The target was an OmpA-like domain-containing protein from Gammaproteobacteria.

Target sequence: MNSFHGVLEEIRIEGHTSSIWVGASEEDAYFFNMKLSQDRTNAVLTYVHFTEDDSDMRKWIRKNVAAAGYSSSRLILTKDGLEDRERSRRVDFKVVTNAETQIRKILTE

Starting nanobody (the binder, numbered sequentially): QVQLVETGGGLVQPGGSLRLSCTASGFPIRFLEITWYRQAPGKQRELVAVILGLSGFTNYTDSVRGRFTISRDNTKNMVYLQMNSLKPEDTAVYYCNVYDSDSWGQGTQVTVSS

Predicted starting complex, target first:
């Protein structure tokens, strides 16, 4: 446990959408989906935080967990190079570390 | 599968008001991003108003901003479109749909005529 406390930079909740909003232009769809992706990650973060009863864990969550919306900027494609709308609509948890920097320091010392 | 049914259309004079209803079954409306659309004869279907599921955030096309209000009642599983200060150009068939669905209901006719 203690040996890796300095490795974690953040846990990021990432919201992703397809490129579509029916009836909207491409530009409007992007911004509608941006708001949607932000709303979803905020809801997930809020849920995770308030489901936790431990005040120290709640403080840890506020310090280490971030929420980000990506709209349609990170589409998943089919093998034919076309947009896979179902797979593009997702919320991911990403563990961001500085492990390479820490390993590099160890190896040069 | 969510099913959405539009009601509340009718004939109204310019300056009048109507409230459209979008009744959902098979899935809780509070988790859906619902958009009202309209289509006048010979024209493309256009977006009118949006409500996001979790946050309840709303947005509108410019031509209806300030006159139309989208809202919802999660206990009744319904979304509403309150249309005030109606103009002849608001005449159309109105539809509600999930933001990313190509499946359409029958819609509800709104006619604004003197």
């Amino acid at each position: 446990m203690n040996s890796f406390h300095g490795v974690l930079e953040e846990i990021r909740i990432e919201g992703h959408t397809s490129s579509i909003w029916v009836g909207a232009s491409e530009e409007d769809a992007y911004f509608f989906n941006m708001k949607l992706s932000q709303d979803r990650t905020n809801a997930v973060l809020t849920y995770v935080h308030f489901t936790e009863d431990d005040s120290d864990m709640r403080k840890w969550i506020r310090k280490n967990v971030a929420a980000a919306g990506y709209s349609s900027s990170r589409l998943i494609l089919t093998k034919d190079g076309l947009e896979d709308r179902e797979r593009s609509r997702r919320v991911d948890f990403k563990v961001v570390t500085n492990a390479e920097t820490q390993i590099r320091k160890i190896l040069t010392e | 599968q969510v099913q959405l049914v539009e009601t509340g259309g009718g004939l109204v004079q310019p300056g009048g008001s109507l409230r459209l209803s979008c009744t959902a079954s098979g899935f809780p409306i509070r988790f859906l991003e619902i958009t009202w659309y309209r289509q006048a004869p010979g024209k493309q279907r256009e977006l009118v108003a949006v409500i996001l599921g979790l946050s309840g955030f709303t947005n509108y096309t410019d031509s209806v901003r300030g006159r139309f209000t989208i809202s919802r009642d999660n206990t009744k599983n319904m979304v509403y479109l309150q249309m005030n200060s109606l103009k002849p150009e608001d005449t159309a068939v109105y539809y509600c749909n999930v933001y990313d669905s190509d499946s359409w209901g029958q819609g509800t006719q709104v006619t604004v005529s003197s």

All structures and effects on binding described here were computed, not measured.

## Candidate 1: position 99

The first mutation changed the binder's tyrosine 99 to glutamine. This CDR3 residue had packed against the target's Trp21 and Leu36, with a hydrogen bond from its backbone to that of Val22.

Predicted binding was much weaker, and the starting design remained the current lead. No reliable complex emerged, suggesting that this interface depended on the ring's cover of a nonpolar patch.

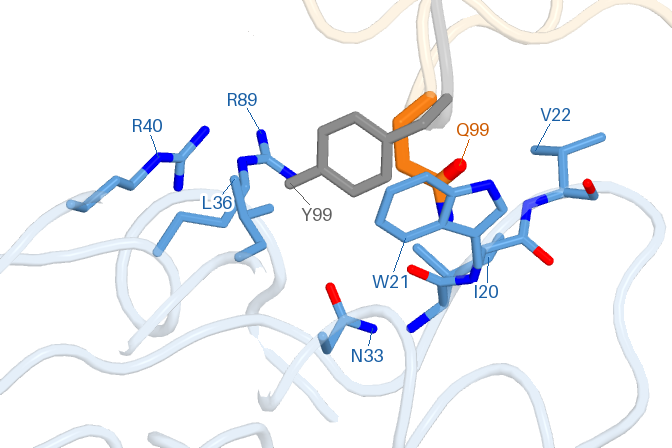
Tyrosine 99 to glutamine, overlaid on the earlier pose near target Trp21, Val22 and Leu36, with the old side chain gray, the new orange and the target blue. Throughout, dashed lines are the polar contacts of just the one model drawn; the discussion ignores those that don't recur across predictions.

## Candidate 2: positions 35, 57 and 59

Threonine 35 to proline in CDR1 accompanied phenylalanine 57 to leucine and asparagine 59 to aspartate in CDR2. The threonine had hydrogen-bonded to target Trp21, while the other two lay against Lys35 and Phe32, respectively.

The set weakened predicted binding and was dropped. Its pose was uncertain; proline may have disturbed the binder's strand, but no mutation could be singled out.

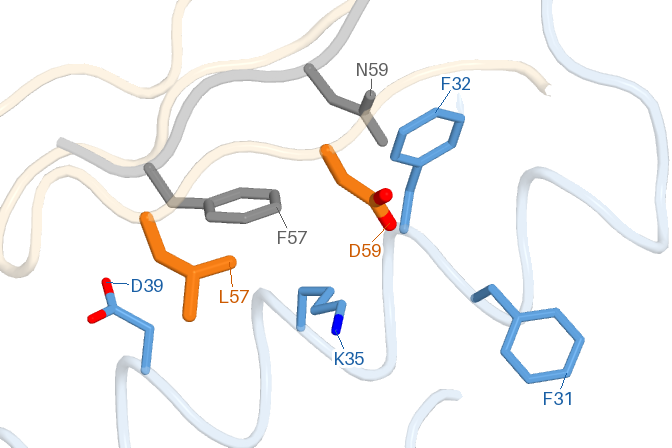
Phenylalanine 57 to leucine and asparagine 59 to aspartate, near target Phe32 and Lys35.

## Candidate 3: position 52

This candidate changed leucine 52 to tyrosine in CDR2, where the leucine had touched target Trp21 and Lys35.

Predicted binding was stronger, making this the current lead. Tyr52 kept those contacts, reached Leu36 and hydrogen-bonded to the backbone of Phe32. A flat ring with a polar tip apparently suited this helix surface, outweighing the loss of binder Thr35's bond to Trp21.

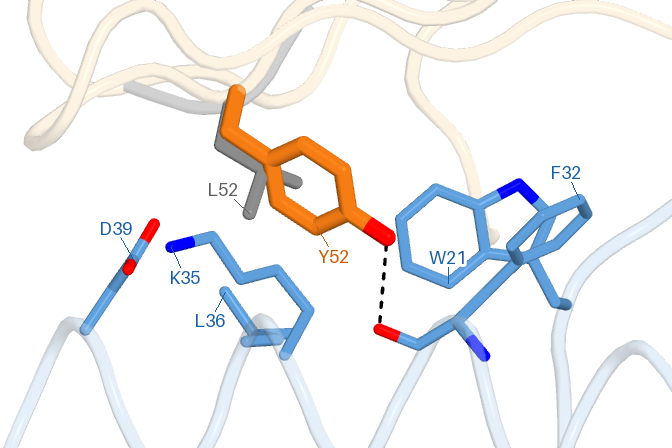
Leucine 52 to tyrosine, near target Trp21, Phe32, Lys35 and Leu36.

## Candidate 4: positions 33, 50 and 57

The mutations were glutamate 33 to proline, valine 50 to phenylalanine and phenylalanine 57 to tryptophan. In the current lead, the glutamate contacted target Trp21 and Leu36, the valine Trp21, and the phenylalanine Lys35.

Together they strengthened predicted binding, and all were carried forward. Pro33 and Trp57 preserved the old contacts, while Phe50 added target Phe32, which binder Leu47 no longer touched. Binder Leu54 also reached Asp39, and Asp100 reached Ile20. Replacing a charge beside nonpolar residues and enlarging the aromatic cluster could both have helped.

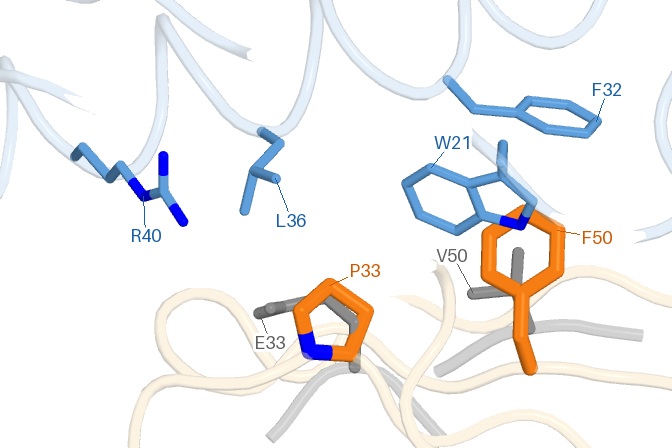
Glutamate 33 to proline and valine 50 to phenylalanine, near target Trp21, Phe32 and Leu36.

## Candidate 5: positions 50 and 52

Two reversions were combined: phenylalanine 50 to valine and tyrosine 52 to leucine. Both rings had touched target Trp21 and Phe32, and the tyrosine also Lys35 and Leu36.

Predicted binding became much weaker, so both rings stayed. Val50 retained its partners, but Leu52 lost Trp21 and the bond to Phe32, touching Asp39 instead. The smaller side chains probably filled the interface less snugly.

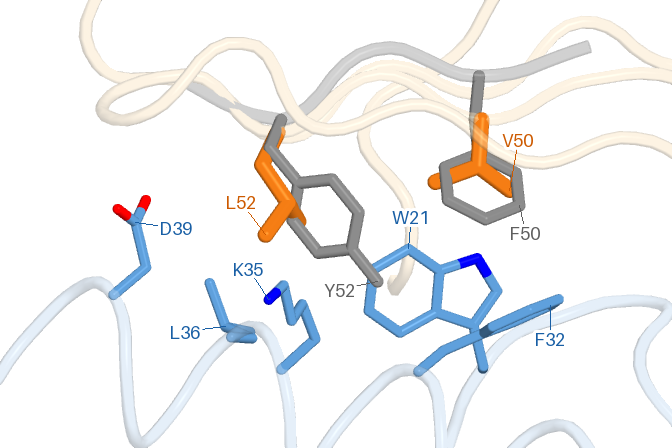
Phenylalanine 50 to valine and tyrosine 52 to leucine, near target Trp21, Phe32 and Asp39.

## Candidate 6: positions 50 and 54

Phenylalanine 50 to leucine was paired with leucine 54 to phenylalanine. In CDR2, the first site faced target Trp21 and Phe32, and the second Asp39, Arg40 and Ala43.

The pair was set aside with weaker predicted binding. Leu50 kept its partners, whereas Phe54 stopped packing on Arg40. New hydrogen bonds, including those from the binder's backbone at 54 and 55 to Asp39 and from Tyr99 to Arg40, apparently could not offset poorer packing.

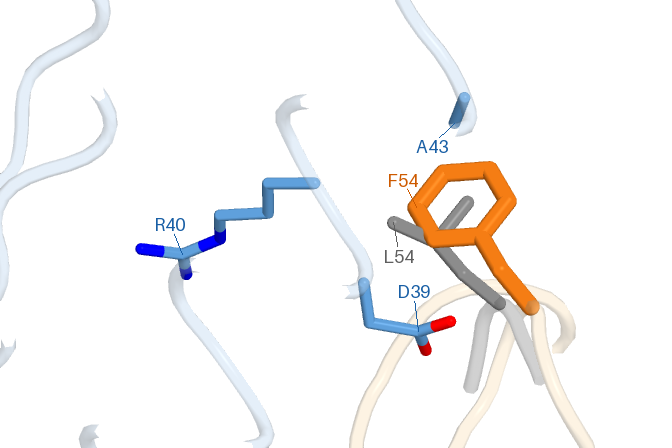
Leucine 54 to phenylalanine, near target Asp39, Arg40 and Ala43.

## Candidate 7: position 33

A single CDR1 mutation, proline 33 to leucine, altered a residue resting on target Trp21 and Leu36.

Predicted binding was far weaker, and proline was retained. No dependable pose was found. Since both residues are nonpolar, proline's compact shape or rigid backbone may have mattered more than hydrophobicity.

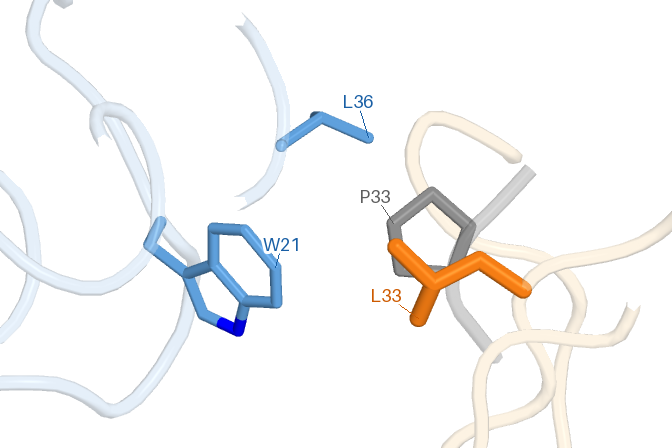
Proline 33 to leucine, near target Trp21 and Leu36.

## Candidate 8: positions 57 and 99

Tryptophan 57 to serine came with tyrosine 99 to glutamine. The tryptophan had lain against target Lys35, and the tyrosine against Trp21 and Leu36.

Predicted binding was essentially unchanged, and the current lead stood. Ser57 only grazed Lys35; Gln99 lost Leu36 but kept Trp21 and the backbone bond to Val22. Binder Asp100 gained hydrogen bonds to Ser18 and Arg85. Glutamine had been costly in candidate 1, so the remodelled interface may have depended less on Tyr99.

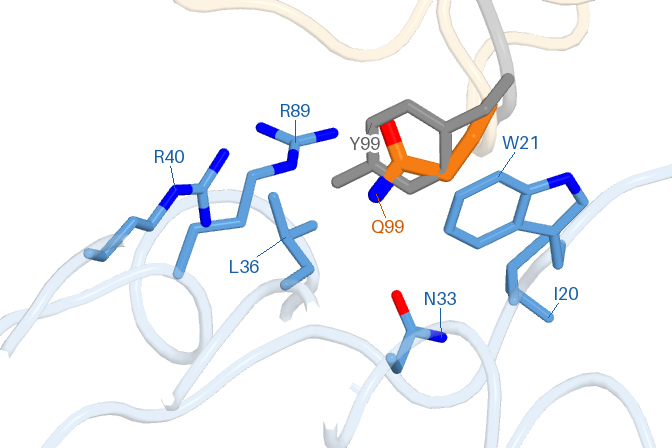
Tyrosine 99 to glutamine, near target Trp21, Leu36 and Arg40.

## Candidate 9: position 99

Next came tyrosine 99 to valine alone, replacing the ring that covered target Trp21 and Leu36.

This gave weaker predicted binding and was not kept. Val99 held Trp21 and the Val22 backbone bond but lost Leu36, while binder Asp102 gained a salt bridge to Arg85. Glutamine had also lost Leu36, so that loss alone did not explain the result.

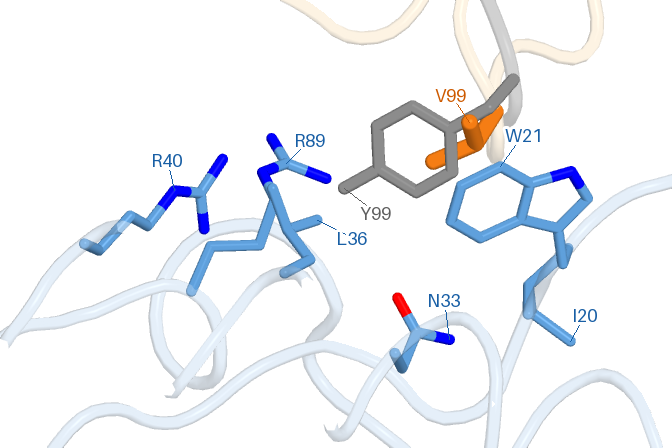
Tyrosine 99 to valine, near target Trp21 and Leu36.

## Candidate 10: position 99

The mutation tyrosine 99 to lysine placed a flexible, charged chain at the same site beside target Trp21 and Leu36.

Predicted binding weakened, leaving tyrosine in place. Lys99 nevertheless kept the old contacts and hydrogen-bonded to Ser18, Asn33 and the Ile20 backbone. Partly burying a positive charge near the target's Arg40 may have cost more than those bonds returned.

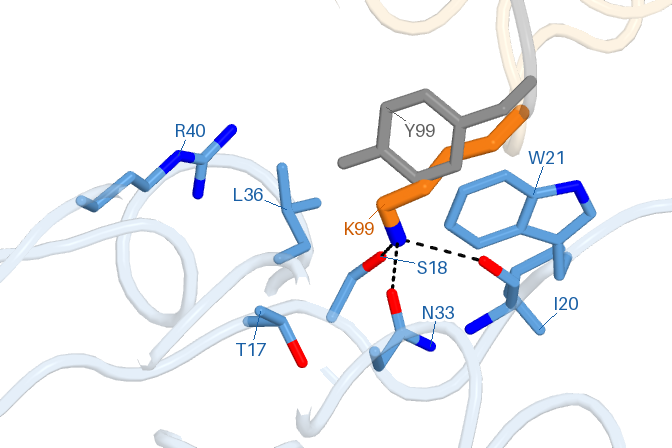
Tyrosine 99 to lysine, near target Ser18, Ile20, Trp21 and Asn33.

## Candidate 11: positions 33, 99 and 101

This candidate combined proline 33 to tyrosine, tyrosine 99 to histidine and serine 101 to threonine. The first two sites shared target Trp21 and Leu36; the serine merely brushed Val22.

The result was much weaker predicted binding, and none was adopted. Tyr33 added a hydrogen bond to Asp39, His99 lost Leu36 and the Val22 bond, and Thr101 made no lasting contact. Binder Tyr52 lost Trp21, Lys35 and its bond to Phe32, possibly displaced by the bulk at 33.

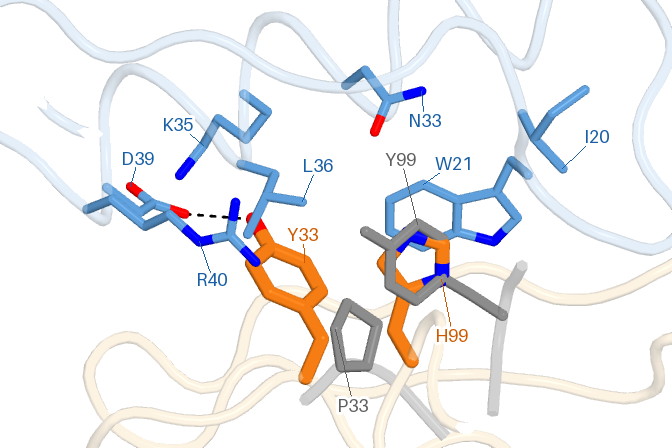
Proline 33 to tyrosine and tyrosine 99 to histidine, near target Trp21, Leu36 and Asp39.

## Candidate 12: position 52

Tyrosine 52 to leucine was tested alone, removing the ring that touched target Trp21, Lys35 and Leu36 and bonded to Phe32.

Predicted binding was weaker, so Tyr52 stayed. Leucine again exchanged Trp21 and Phe32 for Asp39, and binder Pro33 also lost Trp21, suggesting that tyrosine supported neighbouring contacts. The larger decline in candidate 5 implied that Phe50 contributed too.

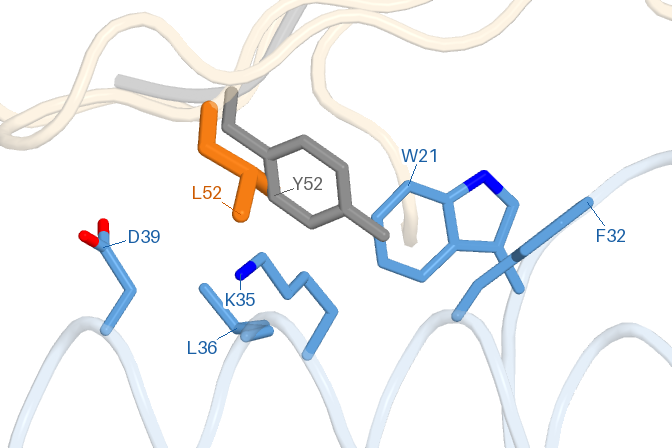
Tyrosine 52 to leucine, near target Trp21, Phe32 and Asp39.

## Candidate 13: positions 52, 57 and 59

CDR2 received tyrosine 52 to arginine, tryptophan 57 to glutamine and asparagine 59 to isoleucine. Both rings had packed on target Lys35, while the asparagine scarcely met Phe32.

With far weaker predicted binding, the candidate was discarded. It had no trustworthy pose. Arginine near the target's positive Lys35 was one plausible cause, although untested alone.

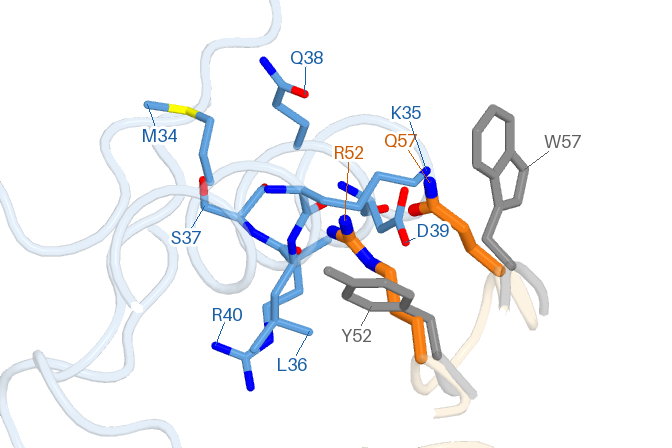
Tyrosine 52 to arginine and tryptophan 57 to glutamine, overlaid on the earlier pose near target Lys35 and Asp39.

## Candidate 14: positions 35, 52 and 57

Threonine 35 to alanine joined tyrosine 52 to tryptophan and tryptophan 57 to phenylalanine. The threonine hardly touched target Trp21; both rings contacted Lys35, and Tyr52 bonded to Phe32.

Predicted binding fell sharply, and the current lead held. No convincing complex formed. Phe57 had been tolerated earlier, so suspicion fell partly on Trp52, which was bulkier and lacked tyrosine's hydroxyl.

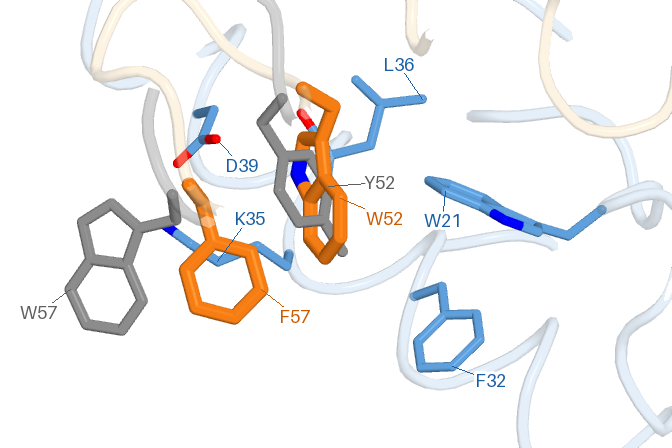
Tyrosine 52 to tryptophan and tryptophan 57 to phenylalanine, overlaid on the earlier pose near target Phe32 and Lys35.

## Candidate 15: positions 50, 52 and 99

The mutations phenylalanine 50 to alanine, tyrosine 52 to serine and tyrosine 99 to lysine all replaced rings packed against target Trp21.

Much weaker predicted binding ruled out the combination. The pose could not be established, plausibly because so much of the surface cradling Trp21 had gone.

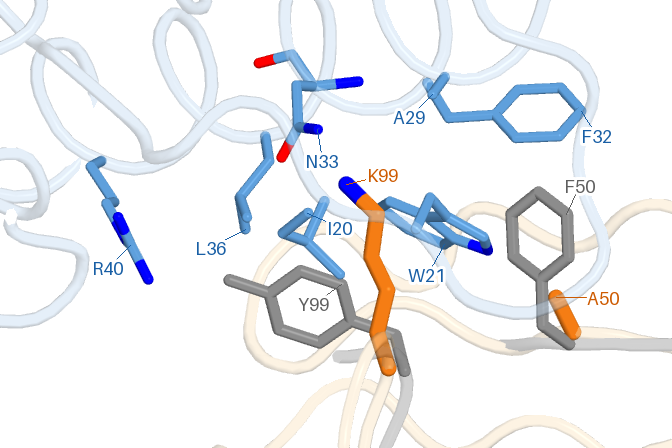
Phenylalanine 50 to alanine and tyrosine 99 to lysine, overlaid on the earlier pose near target Trp21, Phe32 and Leu36.

## Candidate 16: positions 99 and 100

In CDR3, tyrosine 99 to valine accompanied aspartate 100 to alanine. The tyrosine had covered target Trp21 and Leu36; the aspartate touched Ile20 and formed a salt bridge with Arg89.

Predicted binding was far weaker, and neither was retained. The pose was unresolved. Because valine alone had cost less, Asp100 probably mattered, most likely through its charge.

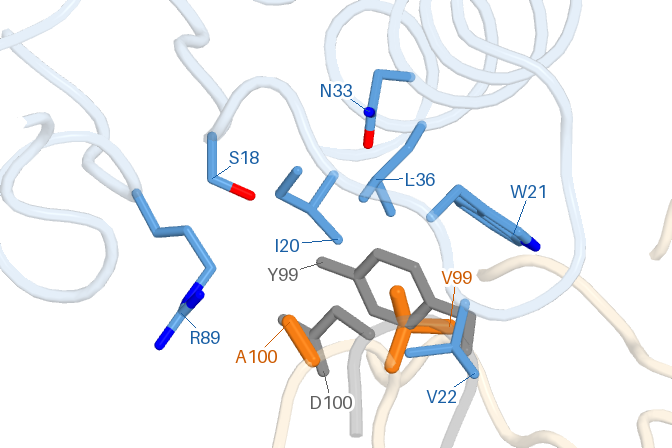
Tyrosine 99 to valine and aspartate 100 to alanine, near target Trp21 and Arg89.

## Candidate 17: positions 31 and 54

Phenylalanine 31 to glycine in CDR1 was paired with leucine 54 to tyrosine. The phenylalanine had no stable target contact, while the leucine lay against Asp39, Arg40 and Ala43.

Stronger predicted binding made this the current lead. Tyr54 kept its packing partners, including Arg40, which Phe54 had lost. The binder's backbone at 54 and 55 bonded to Asp39, and Tyr99 to Arg40, as in candidate 6. Tyrosine may have suited this charged patch, although Gly31, still out of contact, could have helped by reshaping its loop.

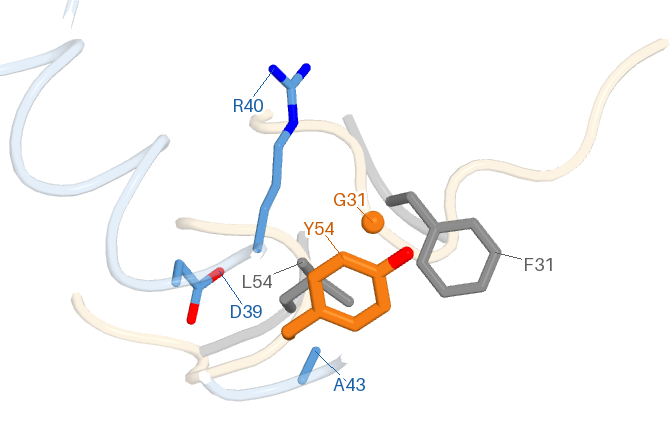
Phenylalanine 31 to glycine and leucine 54 to tyrosine, with target Asp39, Arg40 and Ala43.

## Candidate 18: positions 52, 54 and 99

The mutations were tyrosine 52 to asparagine, tyrosine 54 to arginine and tyrosine 99 to phenylalanine. Besides packing, these residues had hydrogen-bonded to target Phe32, Asp39 and Arg40, respectively.

Predicted binding was greatly weakened, so the tyrosines stayed. No credible pose remained. Lost ring packing, lost hydroxyls and an arginine facing the target's Arg40 could each have contributed.

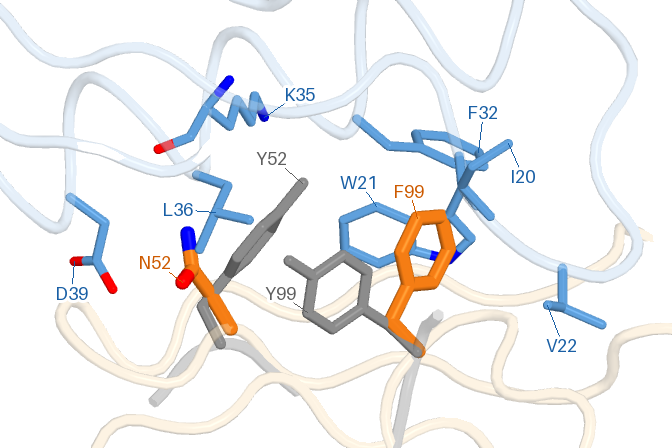
Tyrosine 52 to asparagine and tyrosine 99 to phenylalanine, overlaid on the earlier pose near target Trp21, Phe32 and Leu36.

## Candidate 19: positions 28, 30 and 34

Proline 28 to threonine, arginine 30 to serine and isoleucine 34 to methionine changed CDR1 residues with no persistent target contact.

Predicted binding stayed about level, and the current lead was kept. The new residues also remained off the interface, which probably explained the indifference, although the binder's backbone bonds to target Asp39 disappeared.

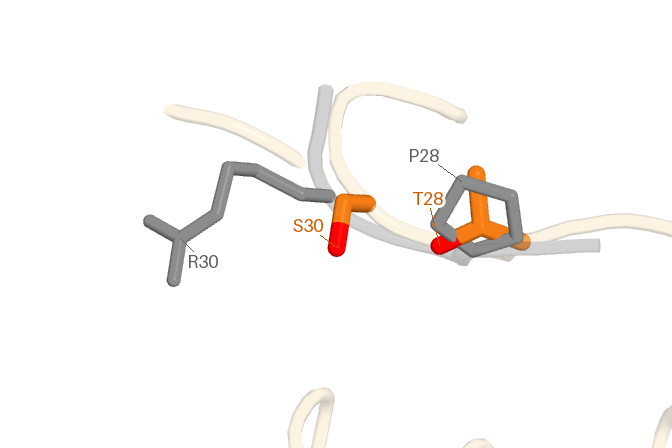
Proline 28 to threonine and arginine 30 to serine, with no target residue close enough to draw.

## What the predictions favored

Candidate 17 was the best overall, with a confidently modelled interface and much stronger predicted binding than the start. It carried Gly31, Pro33, Phe50, Tyr52, Tyr54 and Trp57.

Final sequence: QVQLVETGGGLVQPGGSLRLSCTASGFPIRGLPITWYRQAPGKQRELVAFIYGYSGWTNYTDSVRGRFTISRDNTKNMVYLQMNSLKPEDTAVYYCNVYDSDSWGQGTQVTVSS

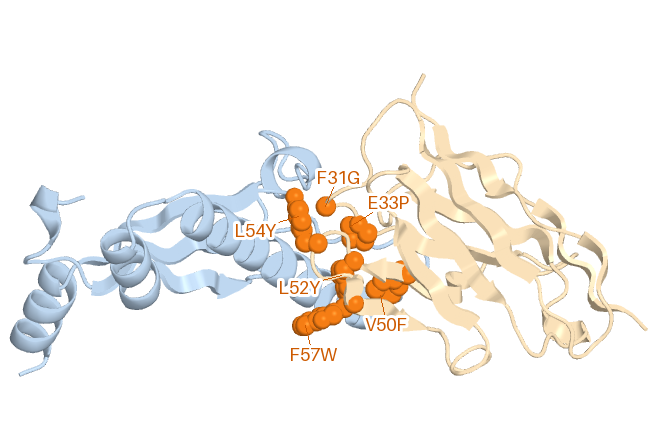
The final complex, with the target pale blue, the binder pale orange and side chains differing from the start as orange spheres.

The predictions favored close packing around the target's Trp21, Phe32 and Leu36, supplied by a compact proline at binder position 33, phenylalanine at 50 and tyrosines at 52 and 99. Tyr52, whose ring and hydroxyl could both engage, had the clearest support. Glutamine at 99 was tolerated only in a later design that also carried Ser57, suggesting that the ring at 57 was dispensable there.

Around this core, the predictions favored an acidic residue at 100 facing target Arg89 and, alongside Gly31, tyrosine at 54 against Asp39, Arg40 and Ala43. Binder Ser55 bonded to Asp39, while framework residues Tyr37 and Trp104 held Val22, though these three were never varied.

The changes to avoid were larger side chains at 33, smaller ones at 50 and 52, valine or lysine at 99 and, less certainly, arginine beside the target's Lys35 or Arg40. Extra hydrogen bonds alone did not ensure stronger predicted binding.